The target is an AsnC family transcriptional regulator from Hyphomicrobiales.

Target sequence: MKCVFVQLRCVPGKTYEVADEIYKREIASELFSTSGDFDLLMKLYVDDGVDIGKYINDNILDIAGISRSLTTLTFKAF

Starting antibody Fv, with each chain numbered sequentially: VH: QVQLLQSGAELVRPGASVTLSCKASGYDFTAYSFHWVKQTPVRGLDWIGAFYHVRDKAASNQKVKGRAILTADKSSSTAYMELRSLTSEDSAVYYCTRGGGGSGYAVWGTGTTVTVSS VL: DVLMTQTPLSLPVSLGGQASISCRSSQSLVSSSGYNYLEWYLQKPGQSPKLLIYKGSNRASGVPDRFSGSGSGTDFTLKISRVETEDLGVYYCFQSYYEPRTFGGGTKLEIK

Here is the predicted structure of the unmutated complex.
Amino acid sequence: MKCVFVQLRCVPGKTYEVADEIYKREIASELFSTSGDFDLLMKLYVDDGVDIGKYINDNILDIAGISRSLTTLTFKAF
Amino acid sequence: QVQLLQSGAELVRPGASVTLSCKASGYDFTAYSFHWVKQTPVRGLDWIGAFYHVRDKAASNQKVKGRAILTADKSSSTAYMELRSLTSEDSAVYYCTRGGGGSGYAVWGTGTTVTVSS
Amino acid sequence: DVLMTQTPLSLPVSLGGQASISCRSSQSLVSSSGYNYLEWYLQKPGQSPKLLIYKGSNRASGVPDRFSGSGSGTDFTLKISRVETEDLGVYYCFQSYYEPRTFGGGTKLEIK
Repeated sequence: MKCVFVQLRCVPGKTYEVADEIYKREIASELFSTSGDFDLLMKLYVDDGVDIGKYINDNILDIAGISRSLTTLTFKAF
Repeated sequence: QVQLLQSGAELVRPGASVTLSCKASGYDFTAYSFHWVKQTPVRGLDWIGAFYHVRDKAASNQKVKGRAILTADKSSSTAYMELRSLTSEDSAVYYCTRGGGGSGYAVWGTGTTVTVSS
Repeated sequence: DVLMTQTPLSLPVSLGGQASISCRSSQSLVSSSGYNYLEWYLQKPGQSPKLLIYKGSNRASGVPDRFSGSGSGTDFTLKISRVETEDLGVYYCFQSYYEPRTFGGGTKLEIK
């Protein structure tokens, strides 16, 4: 599995609704509200051989209320 | 080689408790939730509850009326369900299954048969 | 609780024929994002359930294209073309939108 972090900026007032759908879809292994340029930070795992960009588009970015995203791939856990 | 290995069959008396285990291997145990599903010939499949690592939180079906305690041991990668105050209606096959990954239960344990007999 | 009603309860088919199974929920399973929290499972005798369809219409990995799911909201259909002996068993629909999550009552697919 590959570990991926995704930061989400939400439409004002929609952060809890976005978080709720992330929970219902069971995508995130960890999910936090954050300060700064983004409203949510999630950690997730993607199975080997899966197109990560397509997975995120199909399972995360179609959630209503997301205005921006930033995906960070990881290579090594220390 | 993703696997969920369930504990062996249980024969218990009414009023007792049982703890079922489900050991995960081949993946990061905390990456996915785990769920418990009951099966009887009459009712088919019934969702019992889940433990969500993302919230460190359990949820259970009201049909079990708080008798099911769902926990996880991260150090052993093992999920547990304790079912208390057993009756004959609790006689069933109990599956653990892995939630998450964009919806759907793609990985299942082989089931644990619980027989409650007086 | 969301009631999931499957029809028929028993479905005899000829080998090579087509099967169609209906699942109706008492509450809408589609989110404001258009996501249908509806899945189909097959359980063969003596085996654990196996995921066939998720999101109402997406085939799980390794599931042949003769299985197709359709529908949205409250009404869903699983179709199986060119039925094979490996397809026999009990089919369950399942909703994951509301807690408690609930299964349909099952549909037994059997050869005439």

Every structure and binding outcome here is predicted, and none has been measured.

## Round 1

Is heavy S33A predicted to strengthen or weaken binding relative to the starting design, our first reference?

Prediction: It strengthens binding, and the variant becomes the reference.

Heavy Ser33, in CDR-H1, hydrogen-bonds to target Glu26, which alanine only grazes. Nearby, heavy Asp28 gains packing against target Tyr45, and heavy Ala31 against target Met1. A closer fit of the loop may outweigh the lost bond.

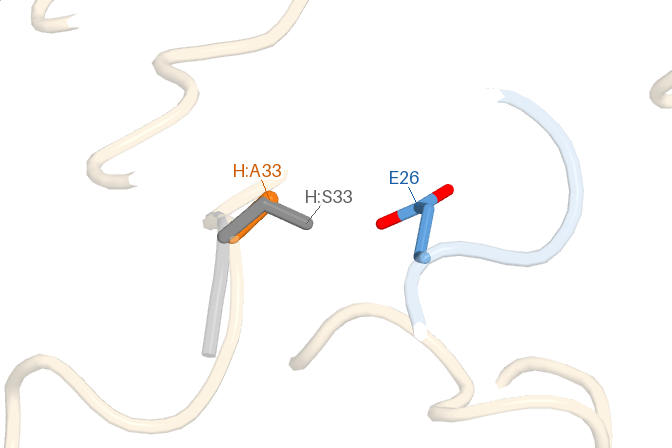
Heavy S33A beside target Glu26, with the old side chain gray, the new one orange and the target blue. Only one of the repeated predictions is pictured each time, with dashes for its possible hydrogen bonds; the discussion ignores those that don't recur across predictions.

## Round 2

Is heavy G102A a gain-of-affinity edit?

Prediction: No, affinity is about the same, and the reference stays.

In CDR-H3, heavy Gly102 makes a backbone-to-backbone hydrogen bond with target Arg25. Alanine rests against target Asn59 instead, and the two contacts appear roughly equal in value.

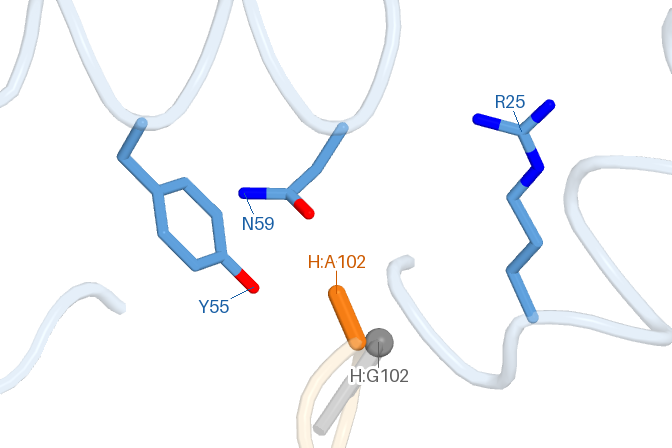
Heavy G102A with target Arg25, Tyr55 and Asn59.

## Round 3

The light S31H variant and the reference bind about equally: true or false?

Prediction: False; the variant binds worse and is dropped.

Histidine keeps this CDR-L1 position's hydrogen bond to target Glu21 and adds packing there. However, light Ser33 trades target Glu21, Ile63 and Ala64 for Arg25 and Asp62. The larger ring probably pushes its neighbour into a poorer position.

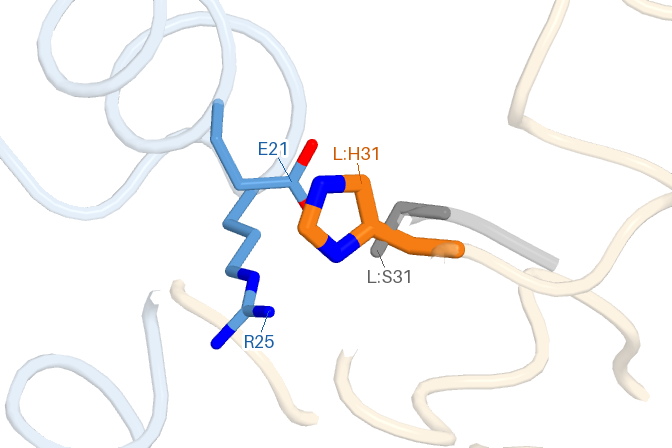
Light S31H with target Glu21 and Arg25.

## Round 4

Would light Y97W raise or lower binding relative to the reference?

Prediction: Lower it, by a wide margin, so tyrosine stays.

Light Tyr97, in CDR-L3, lies against target Lys24 and hydrogen-bonds to it through the backbone. Tryptophan keeps both contacts and also reaches target Glu21. These contacts do not explain the decline, a reminder that touching more of the target need not help.

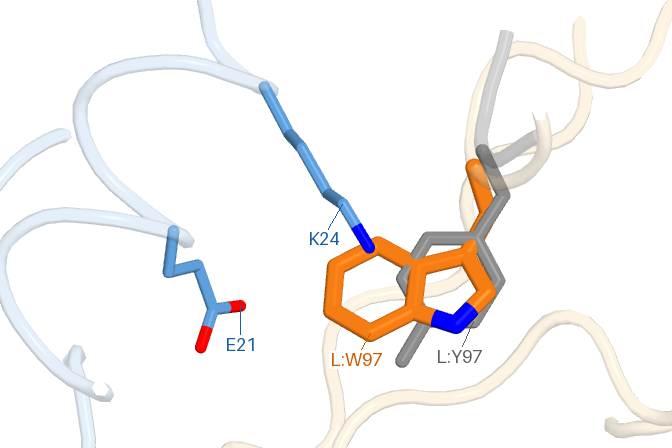
Light Y97W with target Glu21 and Lys24.

## Round 5

Should we expect heavy A31W + H53L + R55M to keep, gain or lose binding?

Prediction: It likely loses a great deal and is set aside.

Heavy Ala31 fits against target Met1 and Tyr45, whereas tryptophan only brushes Tyr45. In CDR-H2, heavy Leu53 loses histidine's faint contact with target Ser29, while heavy Met55 preserves the packing against target Tyr23. Crowding at position 31 is plausible, but no edit is isolated.

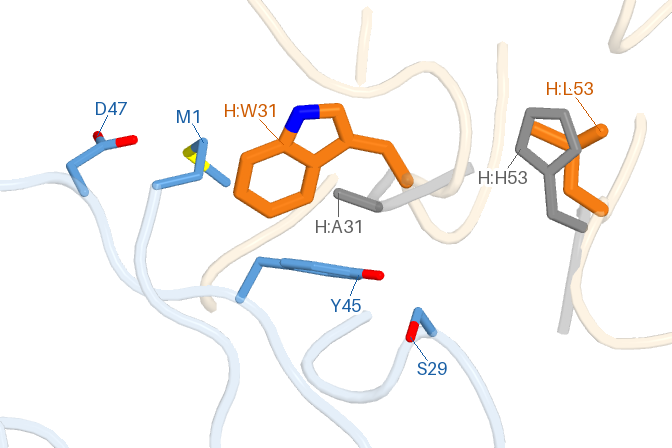
Heavy A31W + H53L with target Met1, Ser29, Tyr45 and Asp47.

## Round 6

Is light S33F predicted to strengthen or weaken binding?

Prediction: It weakens binding sharply, and serine stays.

Light Ser33, in CDR-L1, sits against target Ile63 and hydrogen-bonds to target Glu21 and the Ala64 backbone. The variant cannot be placed reliably on the target, so its contacts are unknown. Phenylalanine lacks the hydroxyl and is probably too large for this spot.

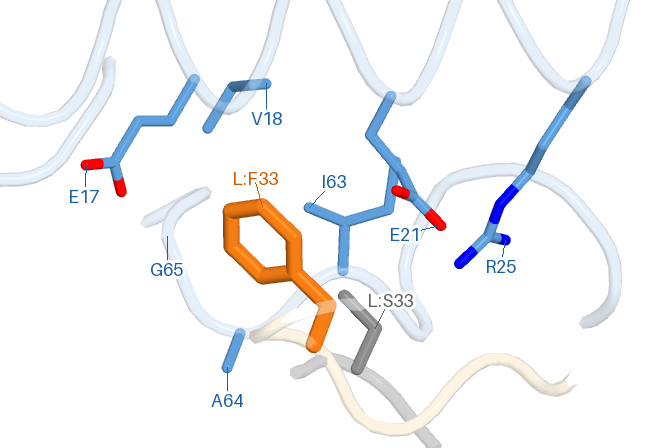
Light S33F with nearby target residues, including Glu21, Ile63 and Ala64.

## Round 7

Does light Y35N improve affinity?

Prediction: No, it greatly reduces affinity and is not kept.

Light Tyr35, also in CDR-L1, lies against target Arg25. With asparagine, no dependable binding arrangement emerges. An aromatic ring offers arginine a broad surface that a short amide presumably cannot replace.

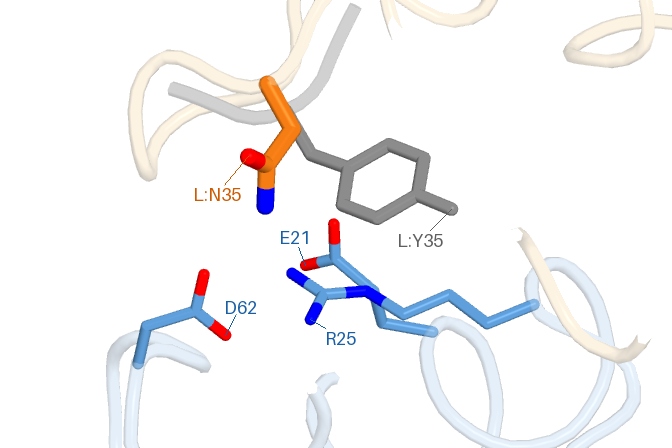
Light Y35N, laid onto the reference's pose, with target Glu21, Arg25 and Asp62.

## Round 8

The heavy D28I variant and the reference bind about equally: true or false?

Prediction: False; the variant binds better and becomes the reference, retaining heavy S33A.

Heavy Asp28, in CDR-H1, touches target Tyr45 and hydrogen-bonds to it. Isoleucine gives up the bond but covers both Tyr45 and target Met1, while heavy Tyr27 loses its Met1 contact. This largely nonpolar patch seems to suit a branched hydrocarbon better than a carboxylate.

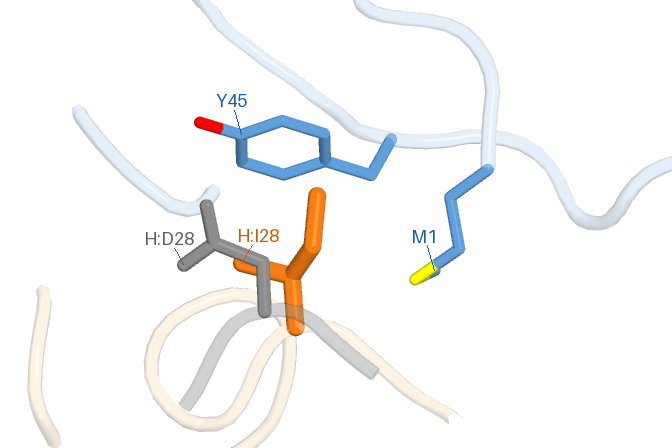
Heavy D28I with target Met1 and Tyr45.

## Round 9

Would light Y37N raise or lower binding relative to the reference?

Prediction: Lower it steeply, so the reference stands.

Light Tyr37, in CDR-L1, spans Glu21, Lys24 and Arg25 on a target helix and hydrogen-bonds to Glu21. Asparagine makes no lasting contact, probably because it is too short. Despite new contacts elsewhere, the disruption spreads, with heavy Gly101 losing its hydrogen bonds to target Glu26 and Tyr55.

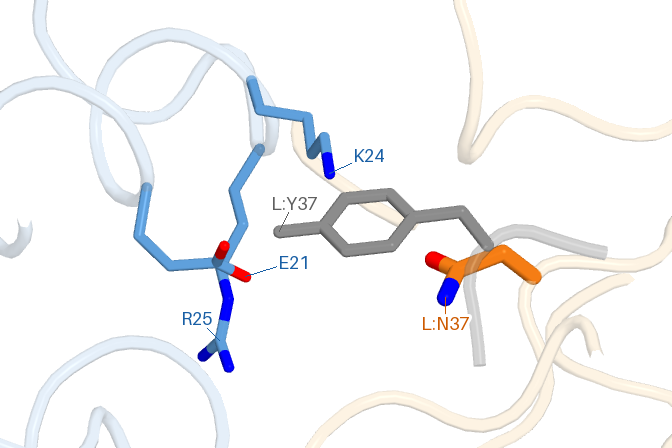
Light Y37N with target Glu21, Lys24 and Arg25.

## Round 10

Is the variant with heavy A31L + heavy Y32M + light S31Y expected to keep, gain or lose binding?

Prediction: A large loss is likely, and no edit is kept.

Heavy Leu31 holds target Tyr45 but loses Met1, which heavy Met32 now hardly reaches. Heavy Ile28 loses both partners. Light Tyr31 replaces serine's hydrogen bond to target Glu21 with packing against Glu21 and Ile63. Loosening the nonpolar patch may be costly, though the edits cannot be judged separately.

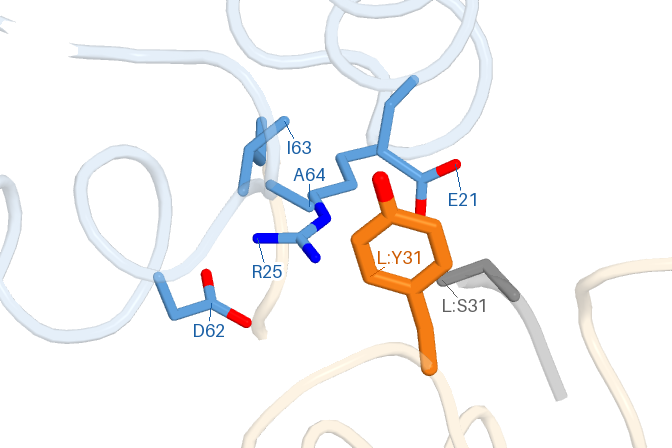
Light S31Y with target Glu21, Arg25, Asp62, Ile63 and Ala64.

## Round 11

Is heavy R55E + light Y97W + light R101L predicted to strengthen or weaken binding?

Prediction: It weakens binding and is dropped.

Heavy Glu55 still rests against target Tyr23, and light Trp97 against target Lys24. In CDR-L3, light Leu101 loses arginine's salt bridge to target Glu26, although heavy Tyr105 gains a hydrogen bond there. Light Y97W was already unfavorable alone, so the lost bridge need not be the cause.

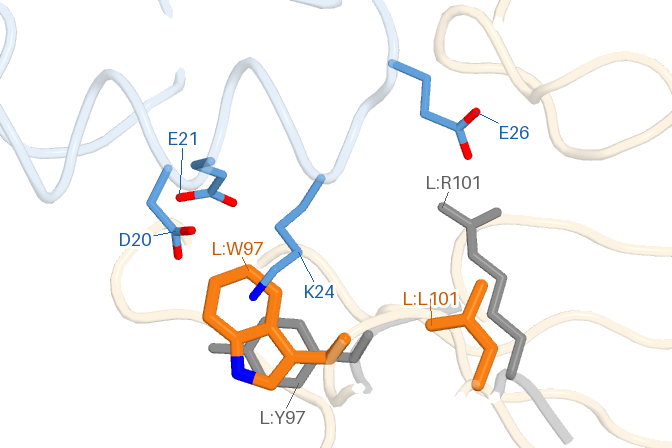
Light Y97W + R101L with target Asp20, Glu21, Lys24 and Glu26.

## Round 12

Is heavy A33T a gain-of-affinity edit?

Prediction: No, affinity is essentially unchanged, and alanine stays.

Where alanine only grazes target Glu26, threonine packs and hydrogen-bonds, but heavy Gly102 loses its backbone bond to target Arg25. Together with round 1, this suggests that a hydroxyl at heavy position 33 brings no net benefit.

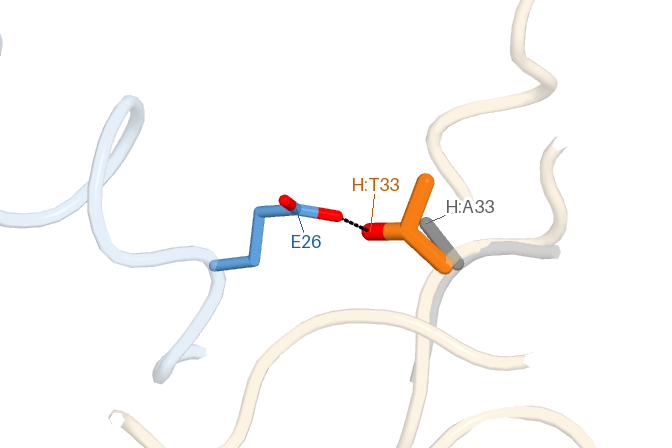
Heavy A33T with target Glu26.

## Round 13

The light Y37R variant and the reference bind about equally: true or false?

Prediction: False; the variant binds far worse and is discarded.

Arginine loses tyrosine's hold on target Glu21 and only skims target Lys24 and Arg25, whose positive charges may repel it. Heavy Gly101 again loses its hydrogen bonds. With short and long replacements both faring badly, the tyrosine seems to help seat both chains.

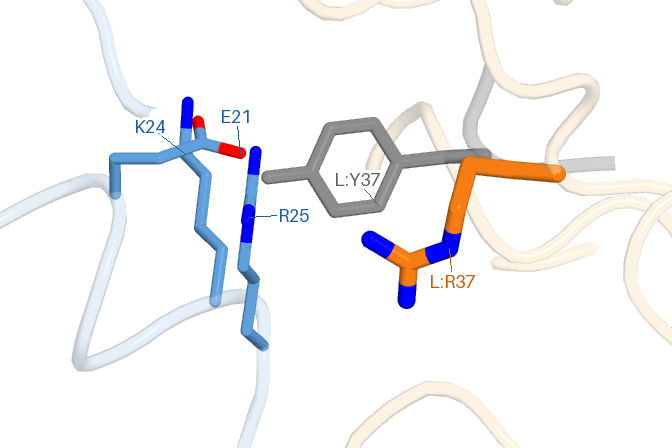
Light Y37R with target Glu21, Lys24 and Arg25.

## Round 14

Would heavy I28Y + light Y35Q + light K55R raise or lower binding?

Prediction: Lower it greatly, leaving the reference in place.

Heavy Tyr28 still covers target Met1 and Tyr45. Light Gln35 leaves target Arg25 to bond with target Asp62. In CDR-L2, light Arg55 keeps the hydrogen bond to target Asn59 and adds one to the Asp58 backbone, but brings positive charge near Arg25. Giving Arg25 a like charge in place of an aromatic partner may hurt, though each edit's share is unknown.

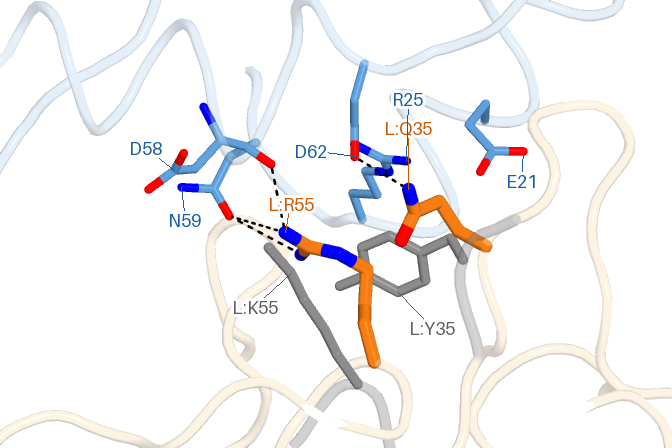
Light Y35Q + K55R with target Glu21, Arg25, Asp58, Asn59 and Asp62.

## Round 15

Should we expect light S33T to keep, gain or lose binding?

Prediction: It likely loses binding, so serine stays.

Threonine abandons serine's hydrogen bonds to target Glu21 and Ala64, bonding to the target Asp62 backbone and leaning on Asp62 and Ala64. Light Ser31 also loses its bond to Glu21. Even one extra methyl group appears to shift this loop.

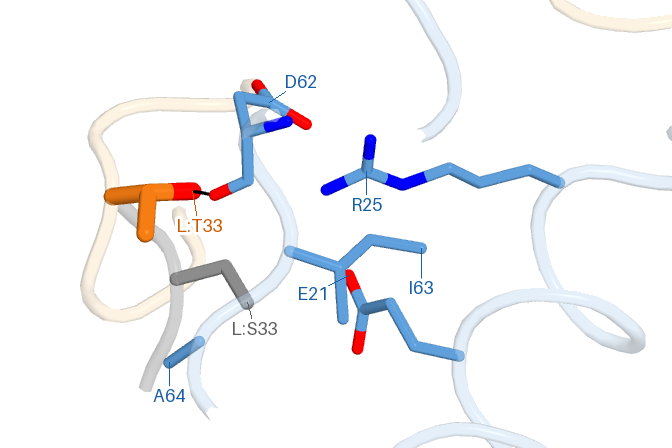
Light S33T with target Glu21, Arg25, Asp62, Ile63 and Ala64.

## Round 16

Is heavy I28S + Y52K + G100N predicted to strengthen or weaken binding?

Prediction: It weakens binding severely and is not carried forward.

Heavy Ser28 touches target Tyr45 but no longer Met1. In CDR-H2, heavy Lys52 keeps tyrosine's packing against target Glu26, adds a salt bridge to it and reaches target Tyr23. In CDR-H3, heavy Asn100 loses glycine's marginal Glu26 contact. Whichever edit is responsible, the new bridge apparently cannot compensate.

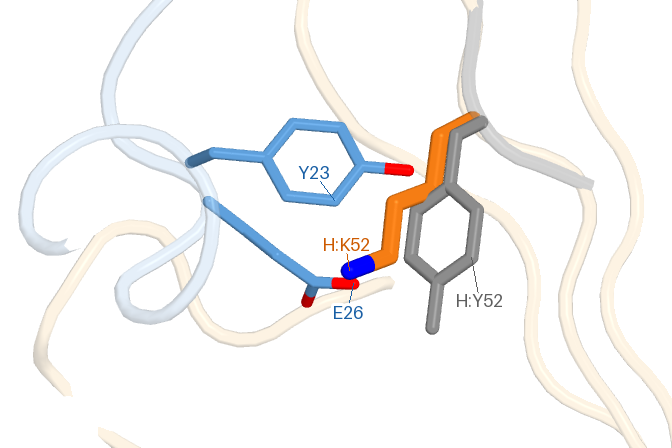
Heavy Y52K with target Tyr23 and Glu26.

## Round 17

Does light S31D + S32R + R101K improve affinity?

Prediction: Yes, affinity improves, and the variant becomes the reference.

Light Asp31 trades a hydrogen bond to target Glu21 for a salt bridge with target Arg25. Light Arg32 bridges to target Glu17, where serine only grazed target Ala64. Light Lys101 gives up the bridge to target Glu26, which gains a hydrogen bond from heavy Tyr105.

There are other apparent costs: Asp31 sits near the like charge of target Glu21, Arg32 sits near that of target Lys14, and light Tyr37 loses Glu21. The new bridges may outweigh these, but no single edit can take the credit.

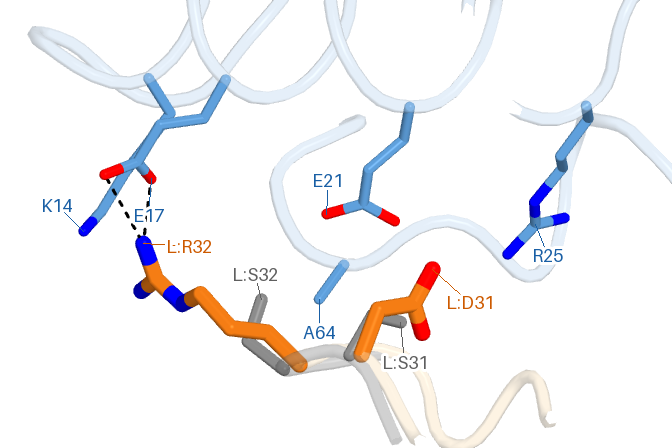
Light S31D + S32R with target Lys14, Glu17, Glu21, Arg25 and Ala64.

## The resulting design

The best design carries heavy D28I + S33A and light S31D + S32R + R101K. It is predicted to bind far better than the start, through a confidently modelled interface.

Final sequence: VH: QVQLLQSGAELVRPGASVTLSCKASGYIFTAYAFHWVKQTPVRGLDWIGAFYHVRDKAASNQKVKGRAILTADKSSSTAYMELRSLTSEDSAVYYCTRGGGGSGYAVWGTGTTVTVSS VL: DVLMTQTPLSLPVSLGGQASISCRSSQSLVDRSGYNYLEWYLQKPGQSPKLLIYKGSNRASGVPDRFSGSGSGTDFTLKISRVETEDLGVYYCFQSYYEPKTFGGGTKLEIK

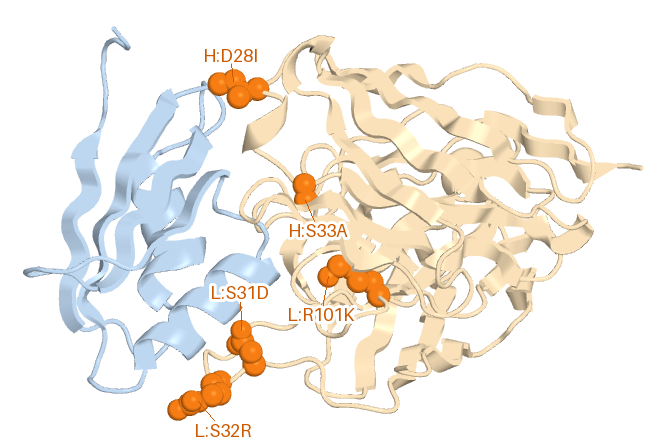
The final complex, with the target pale blue, the binder pale orange and the side chains that differ from the start as orange spheres.

## What the predictions favor

Along the target helix bearing Glu21, Lys24 and Arg25, the predictions favor tyrosines at light 35, 37 and 97, with a small hydrogen-bonding serine at light 33. Light Asp31 and Arg32, tested only together with light Lys101, complement the charges of target Arg25 and Glu17.

At target Met1 and Tyr45, they favor nonpolar packing from heavy Ile28, alongside small Ala31 and aromatic Tyr32. Target Glu26 is held by heavy His35, Tyr52, Tyr105 and the Gly101 backbone, so alanine suffices at heavy 33. Heavy Val54 and Arg55 cover target Tyr23.

The predictions argue against replacing the light-chain tyrosines, enlarging light Ser33, putting a ring at light 31, or accepting a new contact that pulls neighbouring residues away from their partners.